Biochemist: The target is excinuclease ABC subunit B from Loktanella, possibly just one domain of it: MRVLAAILLTCAAQPAAAWTFTPDPICKMIQPTETGSITVTYDPATGEYAMMLTRVTDNWVPSDRLTMAFLGARPFQISTDRHVLSDNDTRLTVTDTGFGNVLDGLQFNDVAQVRSGDQTMTIHLAGAAAAVAAFRNCPAPQLS

The starting design is a 70-residue minibinder: MKEIAKELIKEFEETLEEWIETKSKDLKLKAQAIQVDLWFEMTEEELKNFREEFPEYTKENGFPMVPVVN

Co-folded model of the target and the binder:
């Protein structure tokens, strides 16, 4: 029989394993991208959502407008002028008390494209649906 | 209308035609991405006309256009 260990380590197709969710210390999901990462958090103590777009090979240049387009089965785009740069301009943060559009976009589409001025970030959404489902259910039901 | 917008519209139409023949997911995503690029190159009036003309055409073929949400 010839089905030996030779089929090991053929891990060429694991982009879906990149989206992760953690419930502590606050609700968080994160995905590495080619140029950086996206992190989305919900802090139940404050009721605040945050999305952080971090660049690792360069930094964000300040811009008047951030646009995020979700492409796939339920496509749409949104924009804001409330984004803030920090961490030597490597981190772009948007906060709000409601992230319904962001979560719907991430959950039901295949690609998110971020644009700020001339800069872009492409986020692949394979595996995001499960992470978003866990994120929406966070914090888990409590024992009272 | 800017020349880059005219070029993008032509590319959108060609991509959509090929998507109609193949229903390729990659072509769908490409056509959707072209729409997003047009958003940055067109006036509000041009975008309104584009969305009005192309939704009627693409409705027959089930192509999901990319709307702007506030």
């Amino acid at each position: 029989m010839r089905v030996l260990a030779a089929i090991l380590l053929t891990c060429a197709a694991q982009p879906a394993a990149a989206w992760t969710f953690t419930p502590d210390p606050i609700c968080k999901m994160i995905q590495p991208t080619e140029t950086g990462s996206i992190t989305v958090t919900y802090d139940p103590a404050t009721g605040e959502y945050a999305m952080m777009l971090t660049r690792v090979t360069d930094n964000w240049v300040p811009s008047d407008r951030l646009t995020m387009a979700f492409l796939g089965a339920r496509p749409f785009q949104i924009s804001t002028d409330r984004h803030v740069l920090s961490d030597n301009d490597t981190r772009l943060t948007v906060t709000d008390t409601g992230f319904g559009n962001v979560l719907d976009g991430l959950q039901f589409n295949d690609v998110a494209q971020v644009r700020s001025g001339d800069q872009t970030m492409t986020i692949h959404l394979a595996g995001a649906a499960a992470a978003v489902a866990a994120f929406r259910n966070c914090p888990a039901p409590q024992l009272s | 209308m800017k020349e880059i917008a005219k070029e993008l519209i032509k590319e959108f139409e060609e991509t959509l035609e090929e998507w109609i023949e193949t229903k390729s997911k990659d072509l769908k995503l490409k056509a959707q991405a072209i729409q997003v690029d047009l958003w940055f190159e067109m006036t509000e009036e041009e975008l309104k006309n584009f969305r009005e003309e192309f939704p009627e055409y693409t409705k027959e073929n089930g192509f999901p256009m990319v709307p702007v949400v506030n």

How does it sit?

Structural biologist: Every structure and every effect on binding here is computed, not measured. The binder's second helix lies across the target's strands. Its Leu29, Gln32, Val36 and Phe40 cover a patch including target Thr67, Ala69 and Leu71, while its Lys25 and Asp37 form salt bridges with target Asp110 and Arg115, respectively. The binder's tail runs along target Pro75 to Ile78, making backbone hydrogen bonds with target Gln77.

Biochemist: That is our working design, then. Binder Lys25 pairs with target Asp110, and binder Pro64 rests on target Pro75. With histidine in place of Lys25 and glutamine in place of Pro64, does it attach better?

Structural biologist: No, it is predicted to attach far less well, with no reliable placement on the target. Losing a positive charge and a rigid proline could loosen both helix and tail.

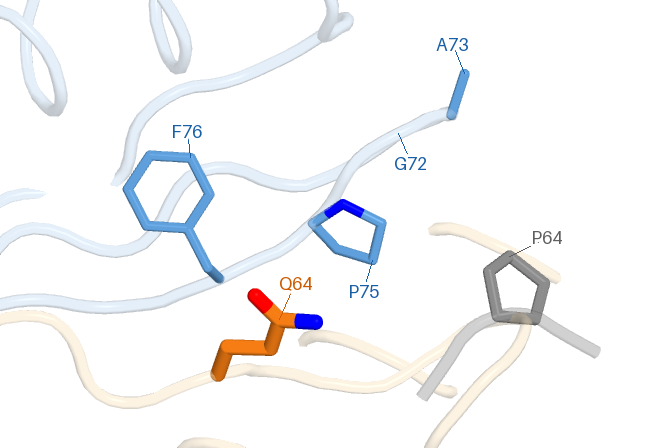
Glutamine (orange) in place of Pro64 (gray), overlaid on the earlier pose, with target Gly72, Ala73, Pro75 and Phe76 in blue. In every panel, a dashed line is a polar contact in that particular model; the text follows the consensus of the predictions, so the two can differ.

Biochemist: Binder Gln32 touches target Leu71 and Pro75 and hydrogen-bonds to the backbone of target Gly72; binder Trp39 meets target Gln77. Do isoleucine in place of Gln32 and tyrosine in place of Trp39 leave binding intact?

Structural biologist: No, predicted binding is badly impaired, and no convincing complex emerges. Isoleucine's side chain cannot make that hydrogen bond, though the smaller ring at 39 may also matter.

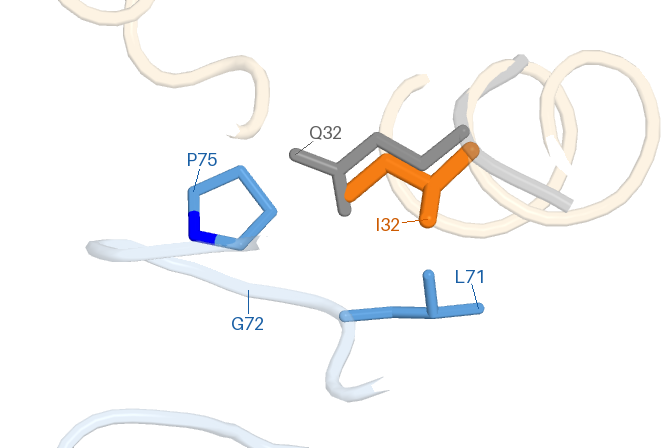
Isoleucine in place of Gln32, on the earlier pose, with target Leu71, Gly72 and Pro75.

Biochemist: Binder Val36 sits on target Ala69. Does alanine in place of Val36, with histidine in place of the salt-bridging Lys25, make a better or worse binder?

Structural biologist: A worse one, by prediction. His25 offers target Asp110 a hydrogen bond instead of a salt bridge, Ala36 only grazes target Ala69 and Gln77, and binder Lys28 leaves target Gly72. Weaker charge pairing and thinner packing may both contribute.

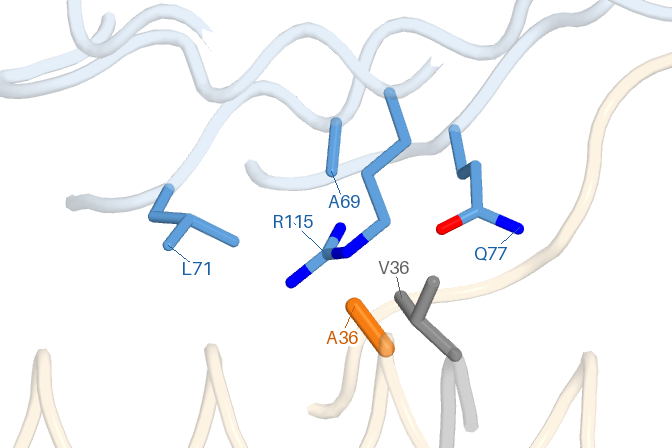
Alanine in place of Val36, with target Ala69 and Gln77.

Biochemist: Binder Val68 lies against target Gln77. What are glutamine in place of Val68 and proline in place of the salt-bridging Lys25 likely to do?

Structural biologist: They are expected to diminish binding greatly, and the binder's position becomes uncertain. Proline removes the salt bridge and may distort the helix, but its effect cannot be separated from the glutamine's.

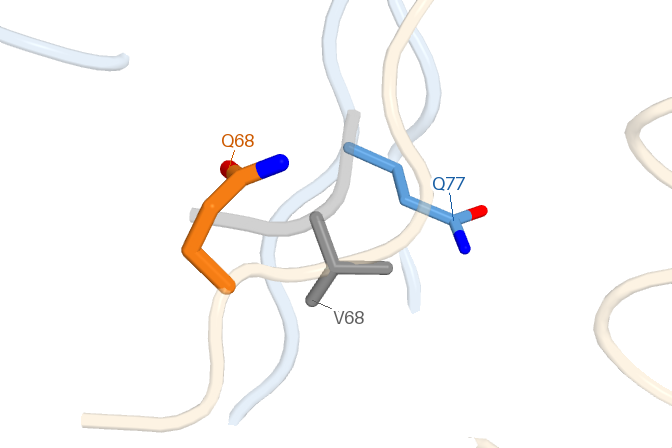
Glutamine in place of Val68, on the earlier pose, with target Gln77.

Biochemist: Binder Lys28 touches target Gly72, and binder Phe40 covers target Thr67 and Arg115. Is complex formation favoured by glutamine in place of Lys28 and aspartate in place of Phe40?

Structural biologist: It is strongly disfavoured in the prediction, which gives no dependable arrangement. Aspartate might seem a partner for arginine, but probably cannot substitute for the ring's broad surface.

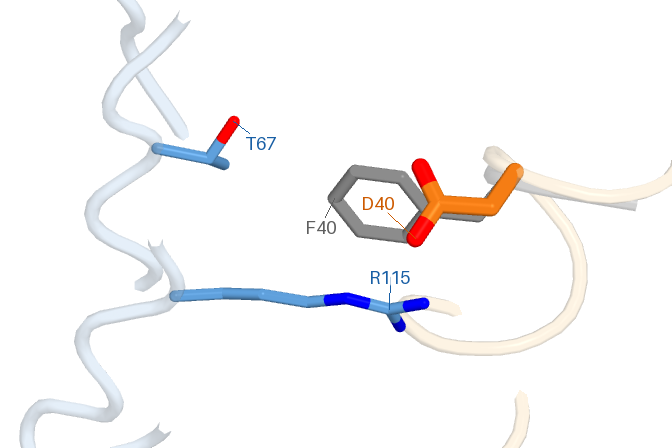
Aspartate in place of Phe40, on the earlier pose, with target Thr67 and Arg115.

Biochemist: Suppose aspartate in place of Phe40 comes with phenylalanine in place of Pro64, the neighbour of target Pro75. Does that mutant attach better?

Structural biologist: No, its modelled attachment is far poorer, again without a trustworthy pose. Both Asp40 mutants fare badly, which casts suspicion on that replacement without isolating it.

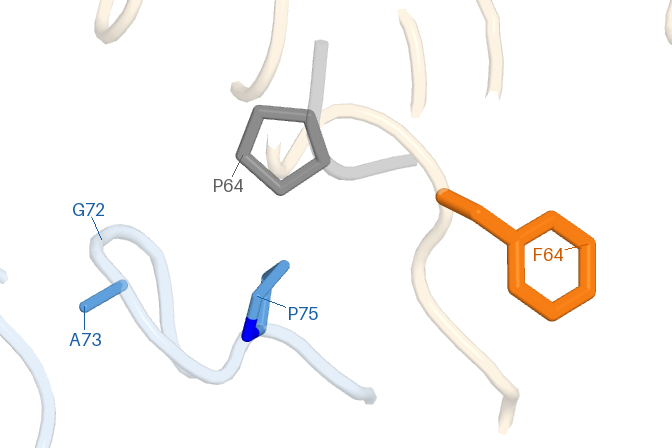
Phenylalanine in place of Pro64, on the earlier pose, with target Gly72, Ala73 and Pro75.

Biochemist: Binder Leu29 nestles against target Leu71 and Asp110, while binder Met65 just brushes target Pro75. Do isoleucine in place of Leu29 and isoleucine in place of Met65 leave binding intact?

Structural biologist: No, they impair predicted binding. Both positions keep their contacts, but binder Lys28 loses target Gly72. Isoleucine branches nearer the backbone and may fit the helix less comfortably.

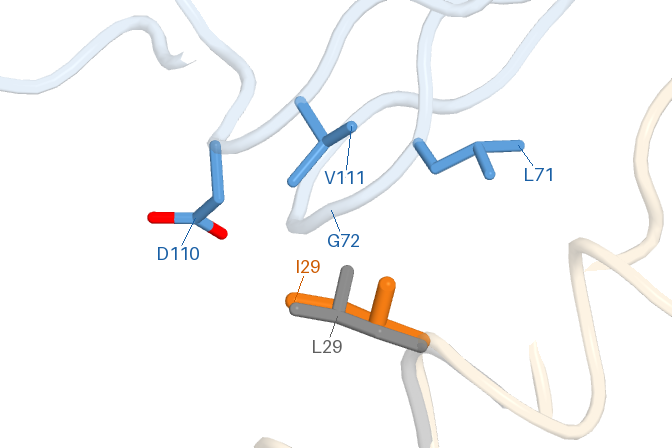
Isoleucine in place of Leu29, with target Leu71, Gly72 and Asp110.

Biochemist: Take isoleucine in place of Met65 with arginine in place of Lys25, the partner of target Asp110. Better binder or worse?

Structural biologist: A far worse one, as computed. Arg25 keeps the salt bridge, and Ile65 still skims target Pro75. Binder Lys28 again loses target Gly72, but the contacts don't explain so large a drop.

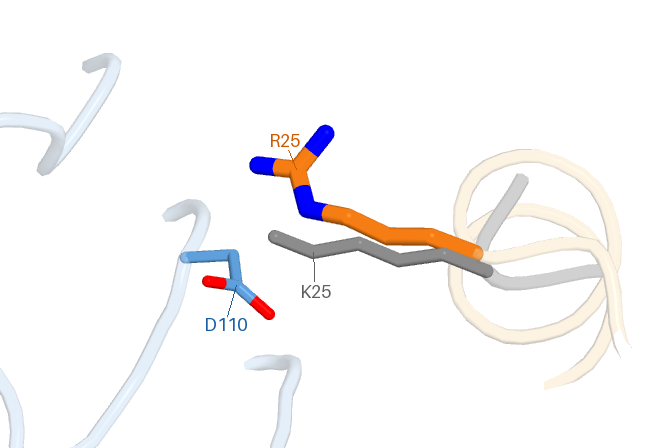
Arginine in place of Lys25, with target Asp110.

Biochemist: Binder Val36 touches target Ala69, and binder Phe40 covers target Thr67 and Arg115. What are leucine in place of Val36 and tyrosine in place of Phe40 likely to do?

Structural biologist: Greatly diminish predicted binding. Leu36 reaches target Ala69, Leu71 and Gln113, while Tyr40 keeps target Arg115 and trades target Thr67 for a hydrogen bond to target Asp118. However, binder Val66 loses target Leu71 and binder Val68 loses target Gln77, so the added bulk may unsettle the tail.

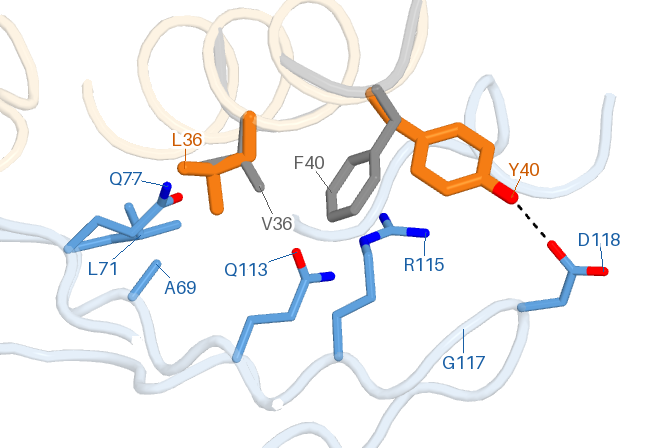
Leucine in place of Val36 and tyrosine in place of Phe40, with the old binder overlaid on the new pose, near target Ala69, Gln113, Arg115 and Asp118.

Biochemist: Binder Lys25 forms its salt bridge with target Asp110, and binder Met65 lightly touches target Pro75. Is complex formation favoured by tryptophan in place of Lys25 and leucine in place of Met65?

Structural biologist: It is predicted to be disfavoured. Trp25 leans on target Asp110 and hydrogen-bonds to it, Leu65 stays marginal, and binder Lys28 slips off target Gly72. Since the arginine mutant fares worse still, charge alone seems an insufficient explanation.

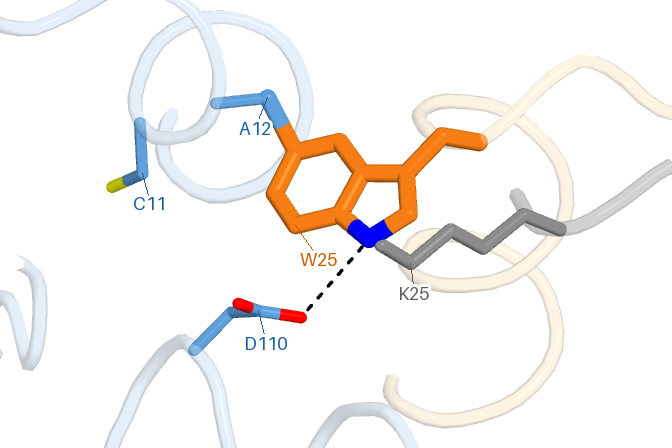
Tryptophan in place of Lys25, with target Cys11, Ala12 and Asp110.

Biochemist: Binder Leu47, in the third helix, has no steady target contact. Binder Pro67 touches target Phe76 and bonds backbone to backbone with target Gln77. With phenylalanine in place of Leu47 and lysine in place of Pro67, does the binder attach better?

Structural biologist: Yes, it is predicted to attach far better, and both replacements enter the working design. Lys67 keeps proline's contacts and adds a backbone hydrogen bond to target Pro75, although binder Val66 leaves target Leu71. Unlike proline, lysine has a backbone NH to donate, which plausibly extends the pairing. Phe47 still makes no steady contact, but could help indirectly.

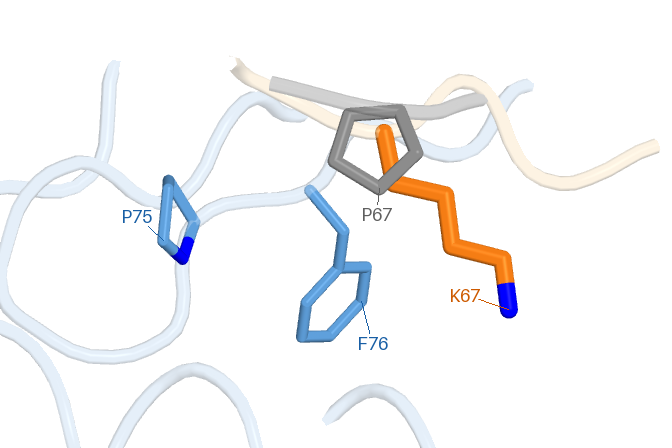
Lysine in place of Pro67, with target Pro75 and Phe76.

Biochemist: Binder Pro64 rests on target Pro75; binder Val69 touches target Phe76 and Ile78 and pairs with the backbone of target Gln77. Do lysine in place of Pro64 and isoleucine in place of Val69 leave binding intact?

Structural biologist: No, computed binding suffers greatly. The pose shifts: binder Lys64 and Val66 now pair with target Gln77, Ile69 loses steady contact, and binder Lys28 and Trp39 lose target Gly72 and Gln77, respectively. Pro64 may help hold the tail in register.

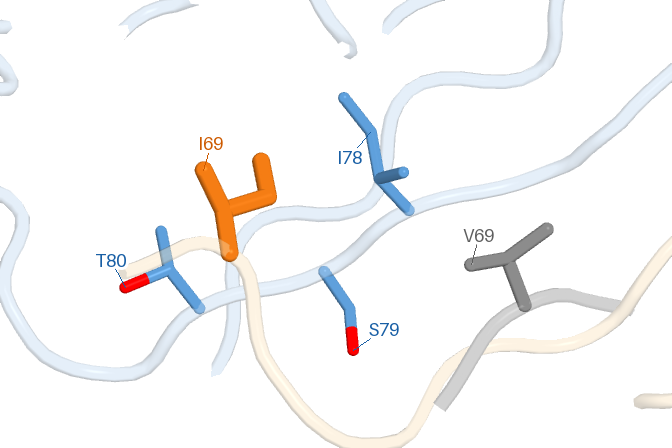
Isoleucine in place of Val69, with the old binder overlaid on the new pose, near target Ile78, Ser79 and Thr80.

Biochemist: Binder Pro55, in the third helix, has no lasting target contact. Does tyrosine in place of Pro55, with isoleucine in place of Val69, make a better or worse binder?

Structural biologist: A better one, by prediction, and both are carried forward. Ile69 keeps valine's contacts and Tyr55 makes no steady ones, so the contacts don't explain the gain. Removing a helical proline might stabilise the fold.

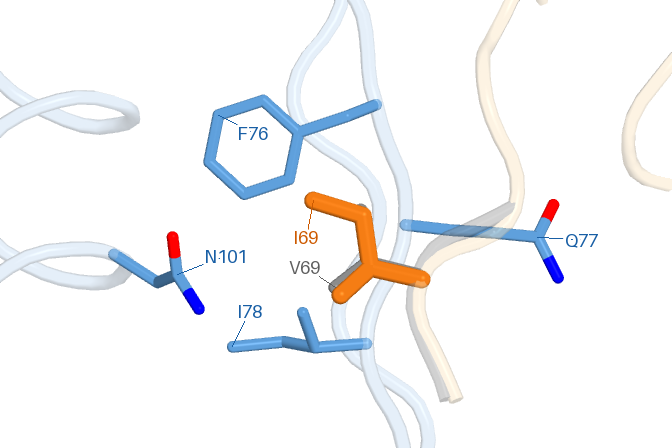
Isoleucine in place of Val69, with target Phe76, Gln77 and Ile78.

Biochemist: Binder Lys25 still pairs with target Asp110, and binder Gln32 bonds to target Gly72. What are glutamine in place of Lys25 and alanine in place of Gln32 likely to do?

Structural biologist: Sharply diminish predicted binding. Gln25 makes only a hydrogen bond to target Asp110, Ala32 retains only target Leu71, and binder Lys28 loses target Gly72. Both polar anchors probably weaken together.

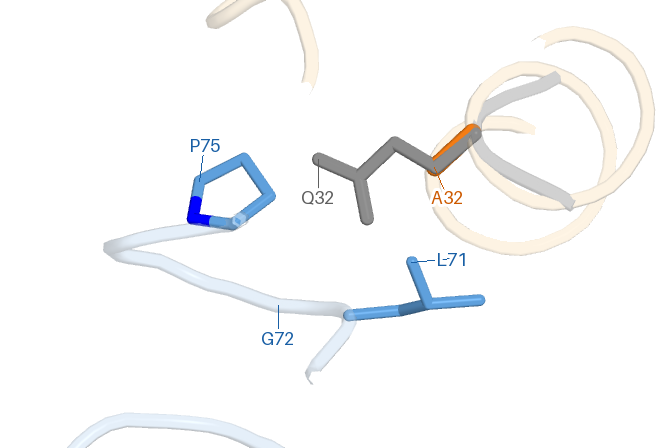
Alanine in place of Gln32, with target Leu71, Gly72 and Pro75.

Biochemist: Binder Trp39 now touches target Arg65 and Gln77, and binder Ile69 lies against target Phe76 and Ile78. Do phenylalanine in place of Trp39 and valine in place of Ile69 favour the complex?

Structural biologist: Modelled formation is about unchanged, so the working design stays. Phe39 keeps target Gln77 but not Arg65, and Val69 makes isoleucine's contacts. Both positions seem to tolerate a similar, smaller residue, unless the effects cancel.

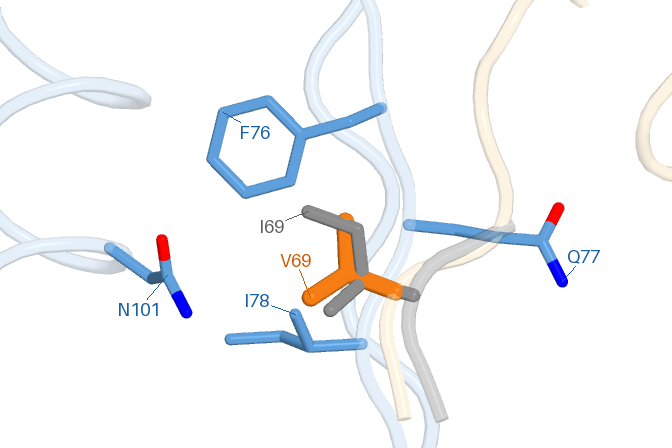
Valine in place of Ile69, with target Phe76, Gln77 and Ile78.

Biochemist: Binder Gln32 and Pro64 both touch target Pro75. With serine in place of Gln32 and alanine in place of Pro64, is attachment better?

Structural biologist: No, it is predicted to be weaker. Ala64 keeps target Pro75, but Ser32 reaches only target Leu71, apparently being too short for the rest. Binder Lys28 now hydrogen-bonds to the backbone of target Gly72 instead of packing there, perhaps partly compensating.

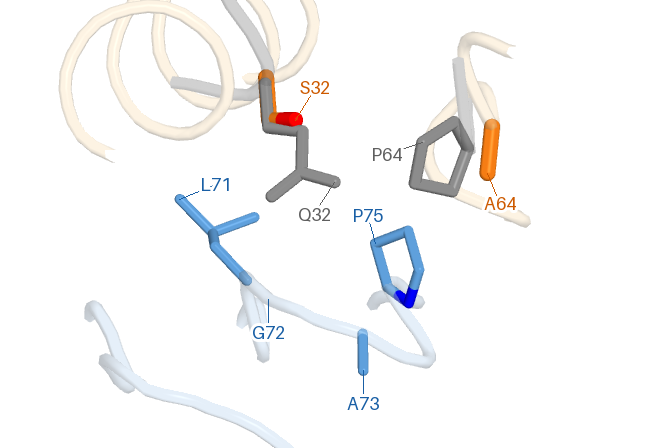
Serine in place of Gln32 and alanine in place of Pro64, with target Leu71, Gly72 and Pro75.

Biochemist: Binder Leu29 contacts target Leu71 and Asp110, and binder Val68 meets target Gln77. Do glycine in place of Leu29 and tyrosine in place of Val68 leave binding intact?

Structural biologist: No, they impair modelled binding. Gly29 hardly reaches target Leu71. Tyr68 keeps target Gln77, but binder Trp39 and Val66 lose it. Glycine probably leaves a gap, and tyrosine may crowd its neighbours.

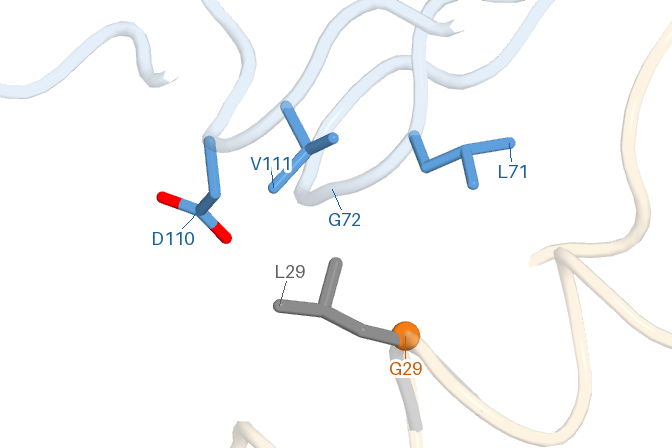
Glycine in place of Leu29, with target Leu71 and Asp110.

Biochemist: Binder Lys28 and Gln32 both meet the target loop at Gly72. Do leucine in place of Lys28 and tryptophan in place of Gln32 give a better or worse binder?

Structural biologist: A far worse one in the prediction, with no credible placement. Tryptophan may be too bulky for the space where glutamine bonds to the loop, though leucine may share responsibility.

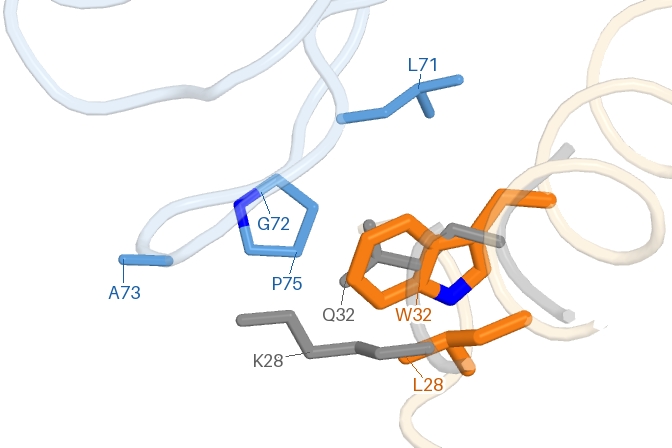
Tryptophan in place of Gln32 and leucine in place of Lys28, with target Leu71, Gly72 and Pro75.

Biochemist: Which design comes out best?

Structural biologist: The one carrying Phe47, Tyr55, Lys67 and Ile69, predicted to bind far better than the start, with a confidently modelled interface: MKEIAKELIKEFEETLEEWIETKSKDLKLKAQAIQVDLWFEMTEEEFKNFREEFYEYTKENGFPMVKVIN

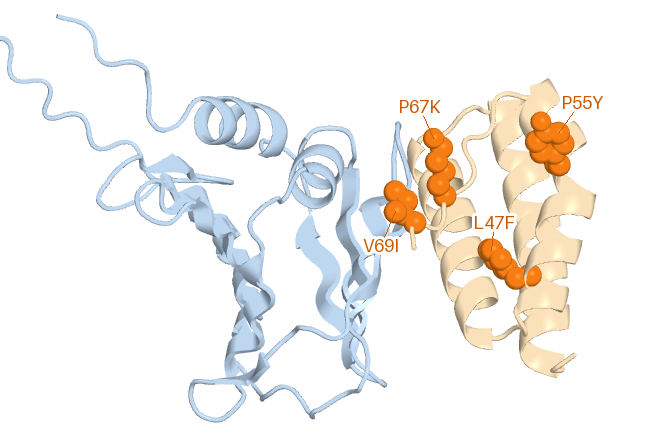
The final complex, with the target pale blue, the binder pale orange and side chains that differ from the start as orange spheres.

Biochemist: What does this target want from a binder?

Structural biologist: The predictions favour a closely fitted helix and a tail that pairs with the target's backbone, although paired replacements leave individual roles uncertain. On the helix, they favour Lys25 and Asp37 opposite target Asp110 and Arg115, Leu29 and Val36 over target Leu71 and Ala69, Gln32 bonding to target Gly72, and aromatic rings at 39 and 40. In the tail, they favour Pro64, a backbone donor such as lysine at 67, and valine or isoleucine at 69. Binder Phe47 and Tyr55 accompany the gains from outside the interface.

They argue against replacing binder Lys25, even with arginine, or Gln32, and against shrinking 29 or 36, enlarging 36 and 40 together, or putting aspartate at 40.